# Antibody Fv variants against a putative zinc ribbon domain-containing protein

Target, putative zinc ribbon domain-containing protein: MEEKYCQSCAMPMGDTDEMYGSNLDGTKNEDYCKYCYMEGTFTSDISMEKMIEVCVPHMVSANSAMNEDEARKMMKEFFPTLKRWKIG

Starting Fv, with heavy (HC) and light (LC) chains each numbered sequentially: VH: QVQLVQSGAEVKKPGSSVKVSCKASGYTSLVYGYSWVRQAPGQGLEYLGYISLVILIANYNEKFKGRVTITADKSTSTAYMELSSLRSEDTAVYYCARFALWEEPPYGEEVWGQGTMVTVSS VL: DVVMTQSPLSLPVTLGQPASISCRSSQSVVNSYGINRLNWFQQRPGQSPRRLIYKASTRASGVPDRFSGSGSGTDFTLKISRVEAEDVGVYYCMQGRKDPPTFGQGTKLEIK

In silico complex, binder last:
């Protein structure tokens, strides 16, 4: 039931390897998407808050109901549970 | 192909409550949310609210002032809408719609249930 | 609430001819990212609504290219380049910029 999603930006990974990021040795990284993690490192050294702002337009673009304020509120609740942003 | 199947038609008395279910068949994920919209006979569409599967916190149209409760059960892929203190003007077809939280395929498609007729009469 | 006003409310069209539906909002539906939070829905007789257009001009998956959307800010248009029998139904615009999301009153398209 539970789908894998990027532990940095929450984007779903799908059922193929296409969206997965890569480790330094070129193998698939199981936790992060290709936009966030390539060759063993994060593609951007940004704060969680900045990542949320990057993601908001993509979220509101996809749906008819959730506006940008509600999307931001949802991500501020959710992103701290992701591996990249989790404290402790 | 995802299908949303809603519970059957209901006839209710004024002052009672109704709870409509909306079950997704096929692919489901935390990356979706569910909206509820109603349509009175011969009328246009009116938004009730939505819930995100990510945080399970609902957003409501204030017009309904606490009469509507929207919930979801991730394990059964089912969203629920409960409307209390029913009035005759609540007679309508109630639709659920599943929306994606992200634009990337295959998750961008918005899918609607078949609708549930709720009739409020004495 | 943001009021969405459609024109015309009834639109009889000859098969194969173009159709155009206008939607105006009582305030701008552009968000801080420059996205027009404007959707178009089609409801065929006896069916559930179906999303045709989002972001004012982007066709949803599986929507024929004879449907197109345009406009920005407060003024929007849905066009059907050549109306087919299956296009009969009611068309709604909807804004998602401000809570609550609101729909226009609908435009009934019928073949004359």
């Amino acid at each position: 039931m539970e789908e894998k999603y990027c532990q940095s930006c929450a984007m779903p990974m799908g059922d193929t390897d296409e969206m997965y990021g890569s480790n330094l040795d070129g193998t698939k990284n199981e936790d992060y998407c290709k936009y966030c993690y390539m060759e063993g490192t994060f593609t951007s050294d940004i704060s969680m808050e900045k990542m949320i702002e990057v993601c908001v337009p993509h979220m509101v673009s996809a749906n008819s109901a959730m506006n940008e304020d509600e999307a931001r509120k949802m991500m501020k609740e959710f992103f701290p549970t992701l591996k990249r942003w989790k404290i402790g | 192909q995802v299908q949303l199947v809603q519970s059957g038609a209901e006839v209710k008395k004024p002052g009672s409550s109704v709870k409509v279910s909306c079950k997704a068949s096929g692919y489901t994920s935390l990356v979706y949310g569910y909206s509820w919209v109603r349509q009175a006979p011969g009328q246009g569409l009116e938004y009730l609210g939505y819930i995100s599967l990510v945080i399970l916190i609902a957003n409501y149209n204030e017009k309904f002032k606490g009469r509507v409760t929207i919930t979801a059960d991730k394990s059964t892929s089912t969203a629920y809408m409960e409307l209390s203190s029913l009035r005759s003007e609540d007679t309508a077809v109630y639709y659920c719609a599943r929306f994606a939280l992200w634009e990337e395929p295959p998750y961008g498609e918005e899918v609607w249930g078949q609708g549930t007729m709720v009739t409020v009469s004495s | 609430d943001v009021v969405m006003t459609q024109s015309p409310l009834s639109l009889p069209v000859t098969l194969g001819q173009p159709a155009s539906i206008s939607c105006r909002s009582s305030q701008s539906v552009v968000n801080s990212y420059g996205i027009n939070r404007l959707n178009w829905f089609q409801q065929r007789p006896g069916q559930s609504p179906r999303r045709l257009i989002y972001k004012a001009s982007t066709r949803a998956s599986g929507v024929p290219d004879r449907f197109s959307g345009s406009g920005s800010g407060t003024d929007f248009t849905l066009k059907i380049s050549r109306v087919e029998a299956e296009d009969v139904g009611v068309y709604y615009c909807m804004q998602g910029r401000k809570d609550p999301p609101t729909f226009g009153q609908g435009t009934k398209l019928e073949i004359k």

All structures and outcomes here were computed predictions, and none was confirmed by experiment.

## HC V31L

With HC V31L, predicted binding to the target went up. Valine at this CDR-H1 position had touched target P12, and leucine reached target Y5 as well. The longer side chain probably covered this nonpolar patch better. The change was carried forward.

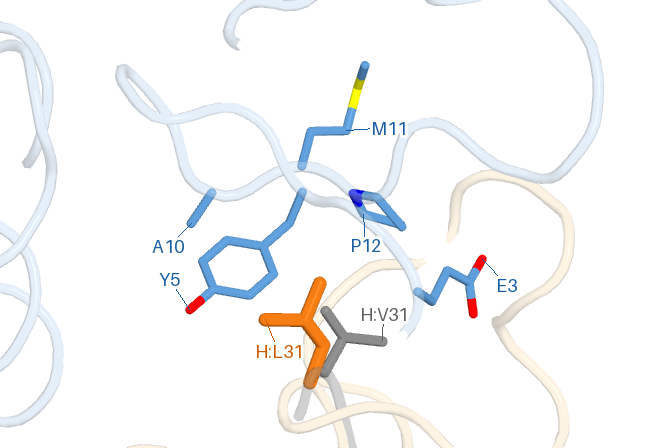
HC V31L near target Y5 and P12, with the old side chain in gray, the new one in orange and target residues in blue. Here and below, any dashes link polar atoms that lie close in one sampled model; the text follows the consensus of the predictions, so the two can differ.

## LC P101A

The LC P101A variant was predicted to bind worse than the best design so far. The CDR-L3 proline had only grazed target A65, and alanine made no stable contact. So small a contact hardly explained the loss, though proline's rigid ring may have helped shape the loop. Proline stayed.

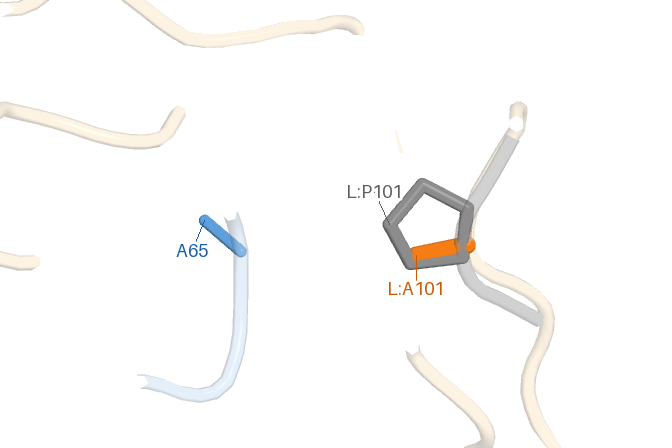
LC P101A beside target A65.

## HC V54L

Compared with the best design so far, HC V54L was predicted to preserve affinity. Both residues rested against target M74 and F78 from CDR-H2, so the extra carbon found no new partner. Valine was kept.

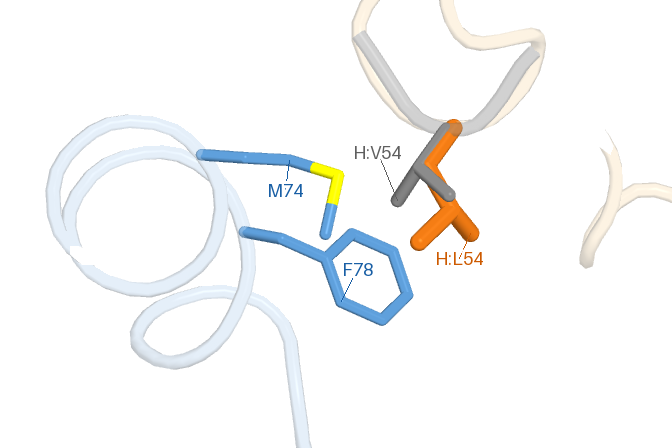
HC V54L with target M74 and F78.

## HC L101Y + LC Y33A

The HC L101Y + LC Y33A mutant was expected to bind far less tightly than the best design so far. In CDR-H3, HC L101 had lain against target M66 and M74. In CDR-L1, LC Y33 had hydrogen-bonded to target E53 and R72 and contacted target V56, P57 and E68.

The mutant could not be placed reliably on the target, so its contacts were unknown. Crowding near the methionines and loss of the light-chain ring were both plausible causes, but neither was isolated. Both changes were dropped.

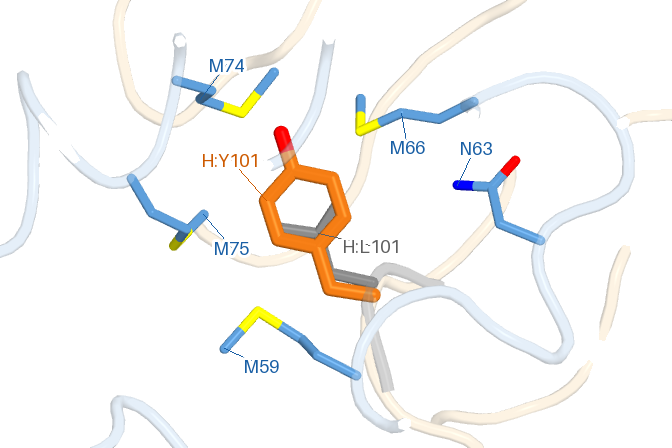
HC L101Y with target M59, M66 and M74.

## HC P105D + LC D99S

HC P105D + LC D99S was flagged for a predicted affinity gain over the best design so far. In CDR-H3, aspartate touched target P12, where proline had made no lasting contact. In CDR-L3, serine gave up a hydrogen bond to target N67 but removed a negative charge beside target E70, which gained a hydrogen bond from HC Y50 and contact with HC N59.

Relief of charge repulsion was a reasonable explanation, although neither change was tested alone. Both were carried forward.

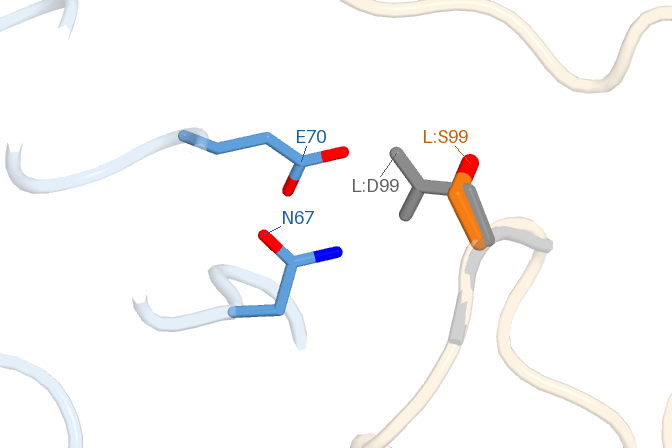
LC D99S near target N67 and E70.

## HC L101V

The takeaway for HC L101V was that modelled binding held steady. Leucine in the best design so far touched target M74, while valine touched target M59 and M74. Elsewhere, LC K55 lost its hydrogen bond to target S61. A smaller aliphatic residue appeared sufficient among these flexible methionines, but leucine stayed.

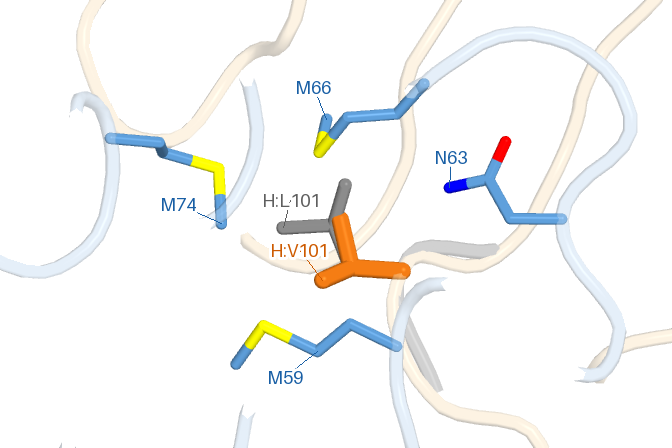
HC L101V among target M59, M66 and M74.

## HC L31W

When HC L31W was made in the best design so far, predicted binding stayed put. Tryptophan kept leucine's contacts with target Y5 and P12 and added target A10 and F78. However, HC W102 lost its hydrogen bond to the backbone of target A10, and other CDR-H3 contacts fell away, possibly cancelling the benefit. Leucine was retained.

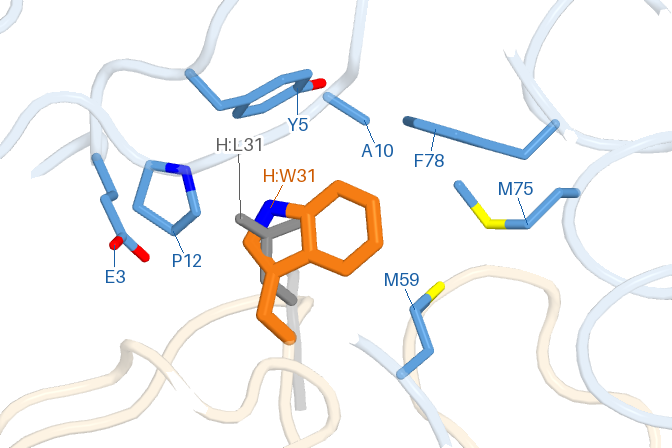
HC L31W with target Y5, A10, P12 and F78.

## HC S52N + HC E104I

The HC S52N + HC E104I variant was predicted to bind about as well as the best design so far. In CDR-H2, serine had brushed target M74, and asparagine only brushed target M66 and M74. In CDR-H3, isoleucine kept glutamate's contact with target M11 but could not hydrogen-bond to target H58. That bond seemed dispensable in this pairing. Neither change was kept.

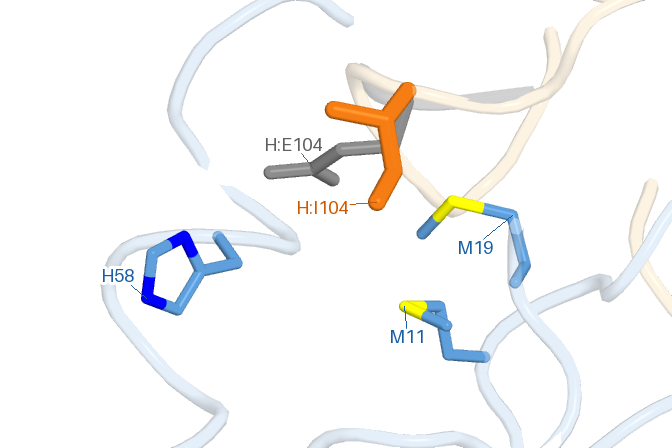
HC E104I near target M11, M19 and H58.

## HC F99M + HC E103F

Relative to the best design so far, HC F99M + HC E103F was predicted to reduce affinity sharply. Both changes lay in CDR-H3. Methionine kept phenylalanine's contact with target N63 but lost target A65. HC E103 had hydrogen-bonded to target S61 and rested against target S61 and A62, whereas its replacement only skimmed target H58 and A62.

A looser hold on this target loop probably explained the drop, but the blame could not be divided. The pair was discarded.

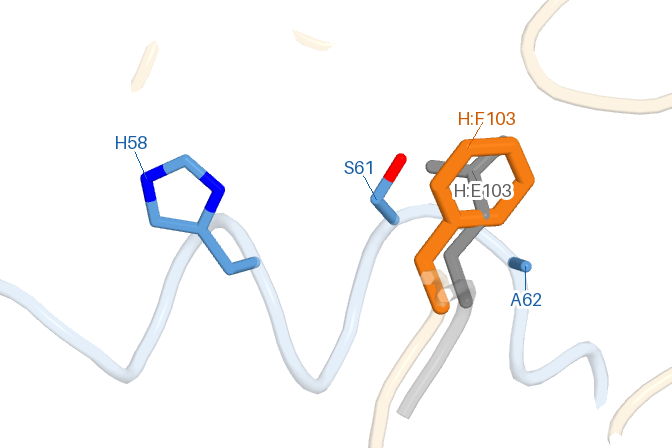
HC E103F beside target H58, S61 and A62.

## LC M94S

The LC M94S mutant was expected to bind much as the best design so far did. The CDR-L3 methionine had touched target S64, and the shorter serine made no consistent contact. New contacts from LC I35 to target P57 and from LC P101 to target A65 may have compensated. Methionine stayed.

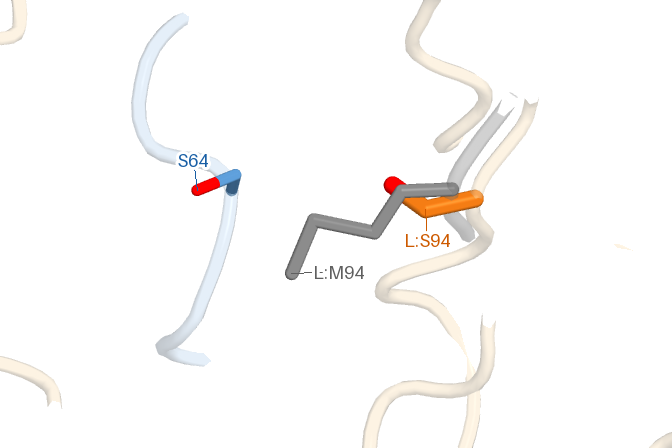
LC M94S near target S64.

## HC S35F

HC S35F was flagged as making no clear difference to predicted affinity. Serine in CDR-H1 had scarcely reached target A65, while phenylalanine settled against it. Other contacts came and went, including a lost hydrogen bond from HC Y107 to target D15, which suggested an even trade. The best design so far was unchanged.

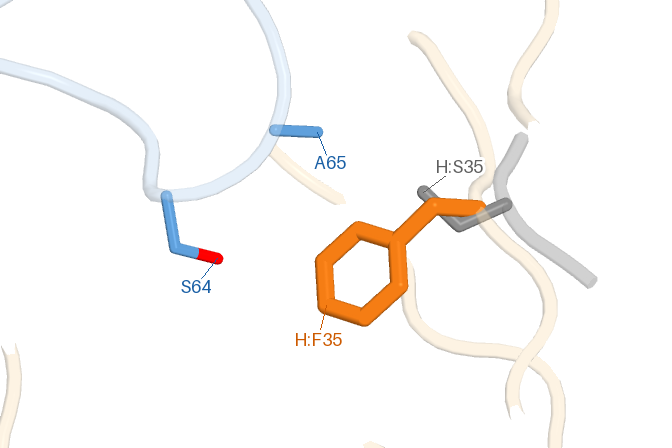
HC S35F with target S64 and A65.

## LC Y33F

For LC Y33F, the takeaway was that computed binding stayed level with the best design so far. Removing the hydroxyl cost the hydrogen bond to target R72, but the ring still lay against target V56, P57 and E68. The ring therefore seemed to matter more than the hydroxyl. Tyrosine was kept.

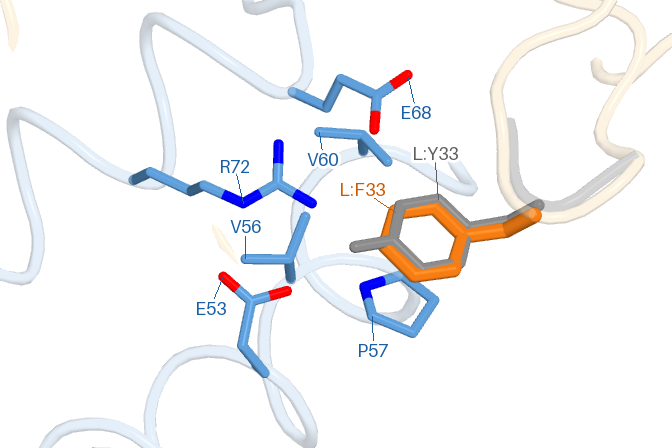
LC Y33F among target V56, P57, E68 and R72.

## HC S52V

With HC S52V added to the best design so far, predicted binding went up. Serine had grazed target M74, and valine only grazed target M66 and M74, so direct contact explained little.

Elsewhere, HC L31 reached target F78, LC Y33 reached target V60, and LC R37 gained a hydrogen bond to the backbone of target S61, while HC V54 left target M74. Valine may have suited the nonpolar surroundings and shifted how the Fv sat. The change was carried forward.

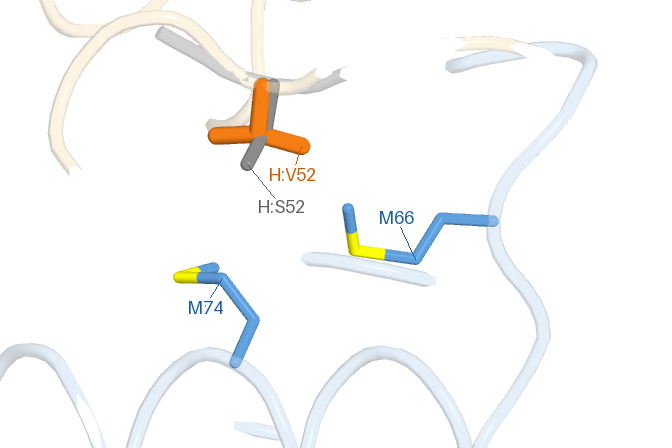
HC S52V beside target M66 and M74.

## LC S32T + LC G96N

The LC S32T + LC G96N variant bound about as well as the best design so far, by prediction. In CDR-L1, threonine kept serine's hydrogen bonds to target E68 and added packing against it. In CDR-L3, asparagine replaced glycine's faint contacts with hydrogen bonds to the backbone of target N63 and S64. Meanwhile, HC E103 and HC E104 lost their hydrogen bonds to target H58, perhaps offsetting the gains. Neither change was adopted.

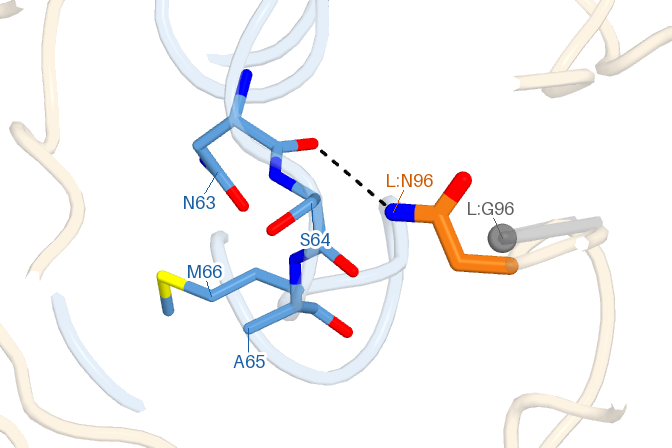
LC G96N along target N63, S64, A65 and M66.

## HC E103Y + HC D105Q

Against the best design so far, HC E103Y + HC D105Q was predicted to preserve affinity. In CDR-H3, tyrosine gave up glutamate's hold on target S61 but still contacted and hydrogen-bonded to target H58. Glutamine kept aspartate's contact with target P12 and removed a negative charge near target E3. Any benefit may have been spent as the neighbouring HC E104 lost contact with target M11 and H58. The pair was not kept.

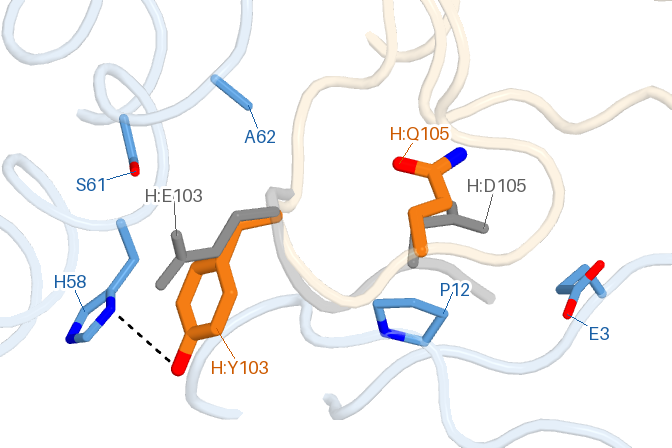
HC E103Y + HC D105Q with target E3, P12, H58 and S61.

## HC V31L + HC S52V + HC P105D + LC D99S

The best design overall carried these four changes and was predicted to bind far better than the start, with a confidently modelled interface.

Final Fv: VH: QVQLVQSGAEVKKPGSSVKVSCKASGYTSLLYGYSWVRQAPGQGLEYLGYIVLVILIANYNEKFKGRVTITADKSTSTAYMELSSLRSEDTAVYYCARFALWEEDPYGEEVWGQGTMVTVSS VL: DVVMTQSPLSLPVTLGQPASISCRSSQSVVNSYGINRLNWFQQRPGQSPRRLIYKASTRASGVPDRFSGSGSGTDFTLKISRVEAEDVGVYYCMQGRKSPPTFGQGTKLEIK

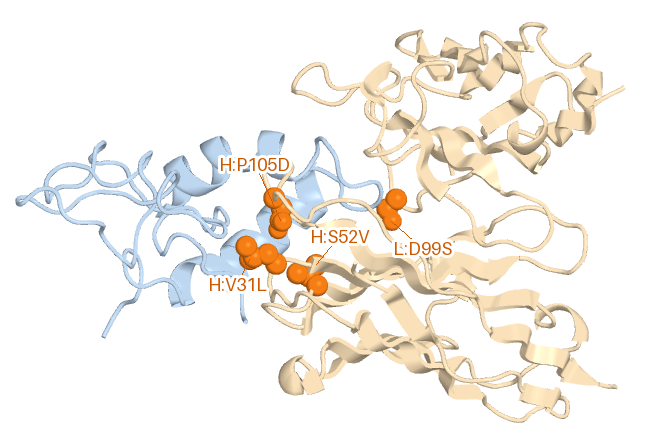
The final complex, with the target in pale blue, the binder in pale orange and side chains that differ from the start as orange spheres.

## What the predictions favored

The predictions favored nonpolar side chains over the target's nonpolar surface. At HC 31, facing target Y5, P12 and F78, leucine beat valine and tryptophan added nothing. Valine was preferred to serine at HC 52, and either valine or leucine served at HC 54 and HC 101. HC W102, never varied, spread its ring across target C9 to P12 and the helix bearing target H58 and M59. At LC 33, an aromatic ring over target V56 and P57 worked with or without its hydroxyl.

The target loop from V60 to M66 was held by HC F99 and by polar partners, including HC E103, HC E110, LC R37, LC R51 and LC K55, of which only HC E103 was varied. Near target E70, a small neutral residue at LC 99 was favored, at least alongside HC P105D.

The predictions argued against LC P101A, and strongly against HC L101Y + LC Y33A and HC F99M + HC E103F. An aromatic residue at HC 103 was not excluded in itself, since tyrosine was tolerated in another pairing. Extra bulk that added local contacts while others were lost generally left predicted affinity where it was.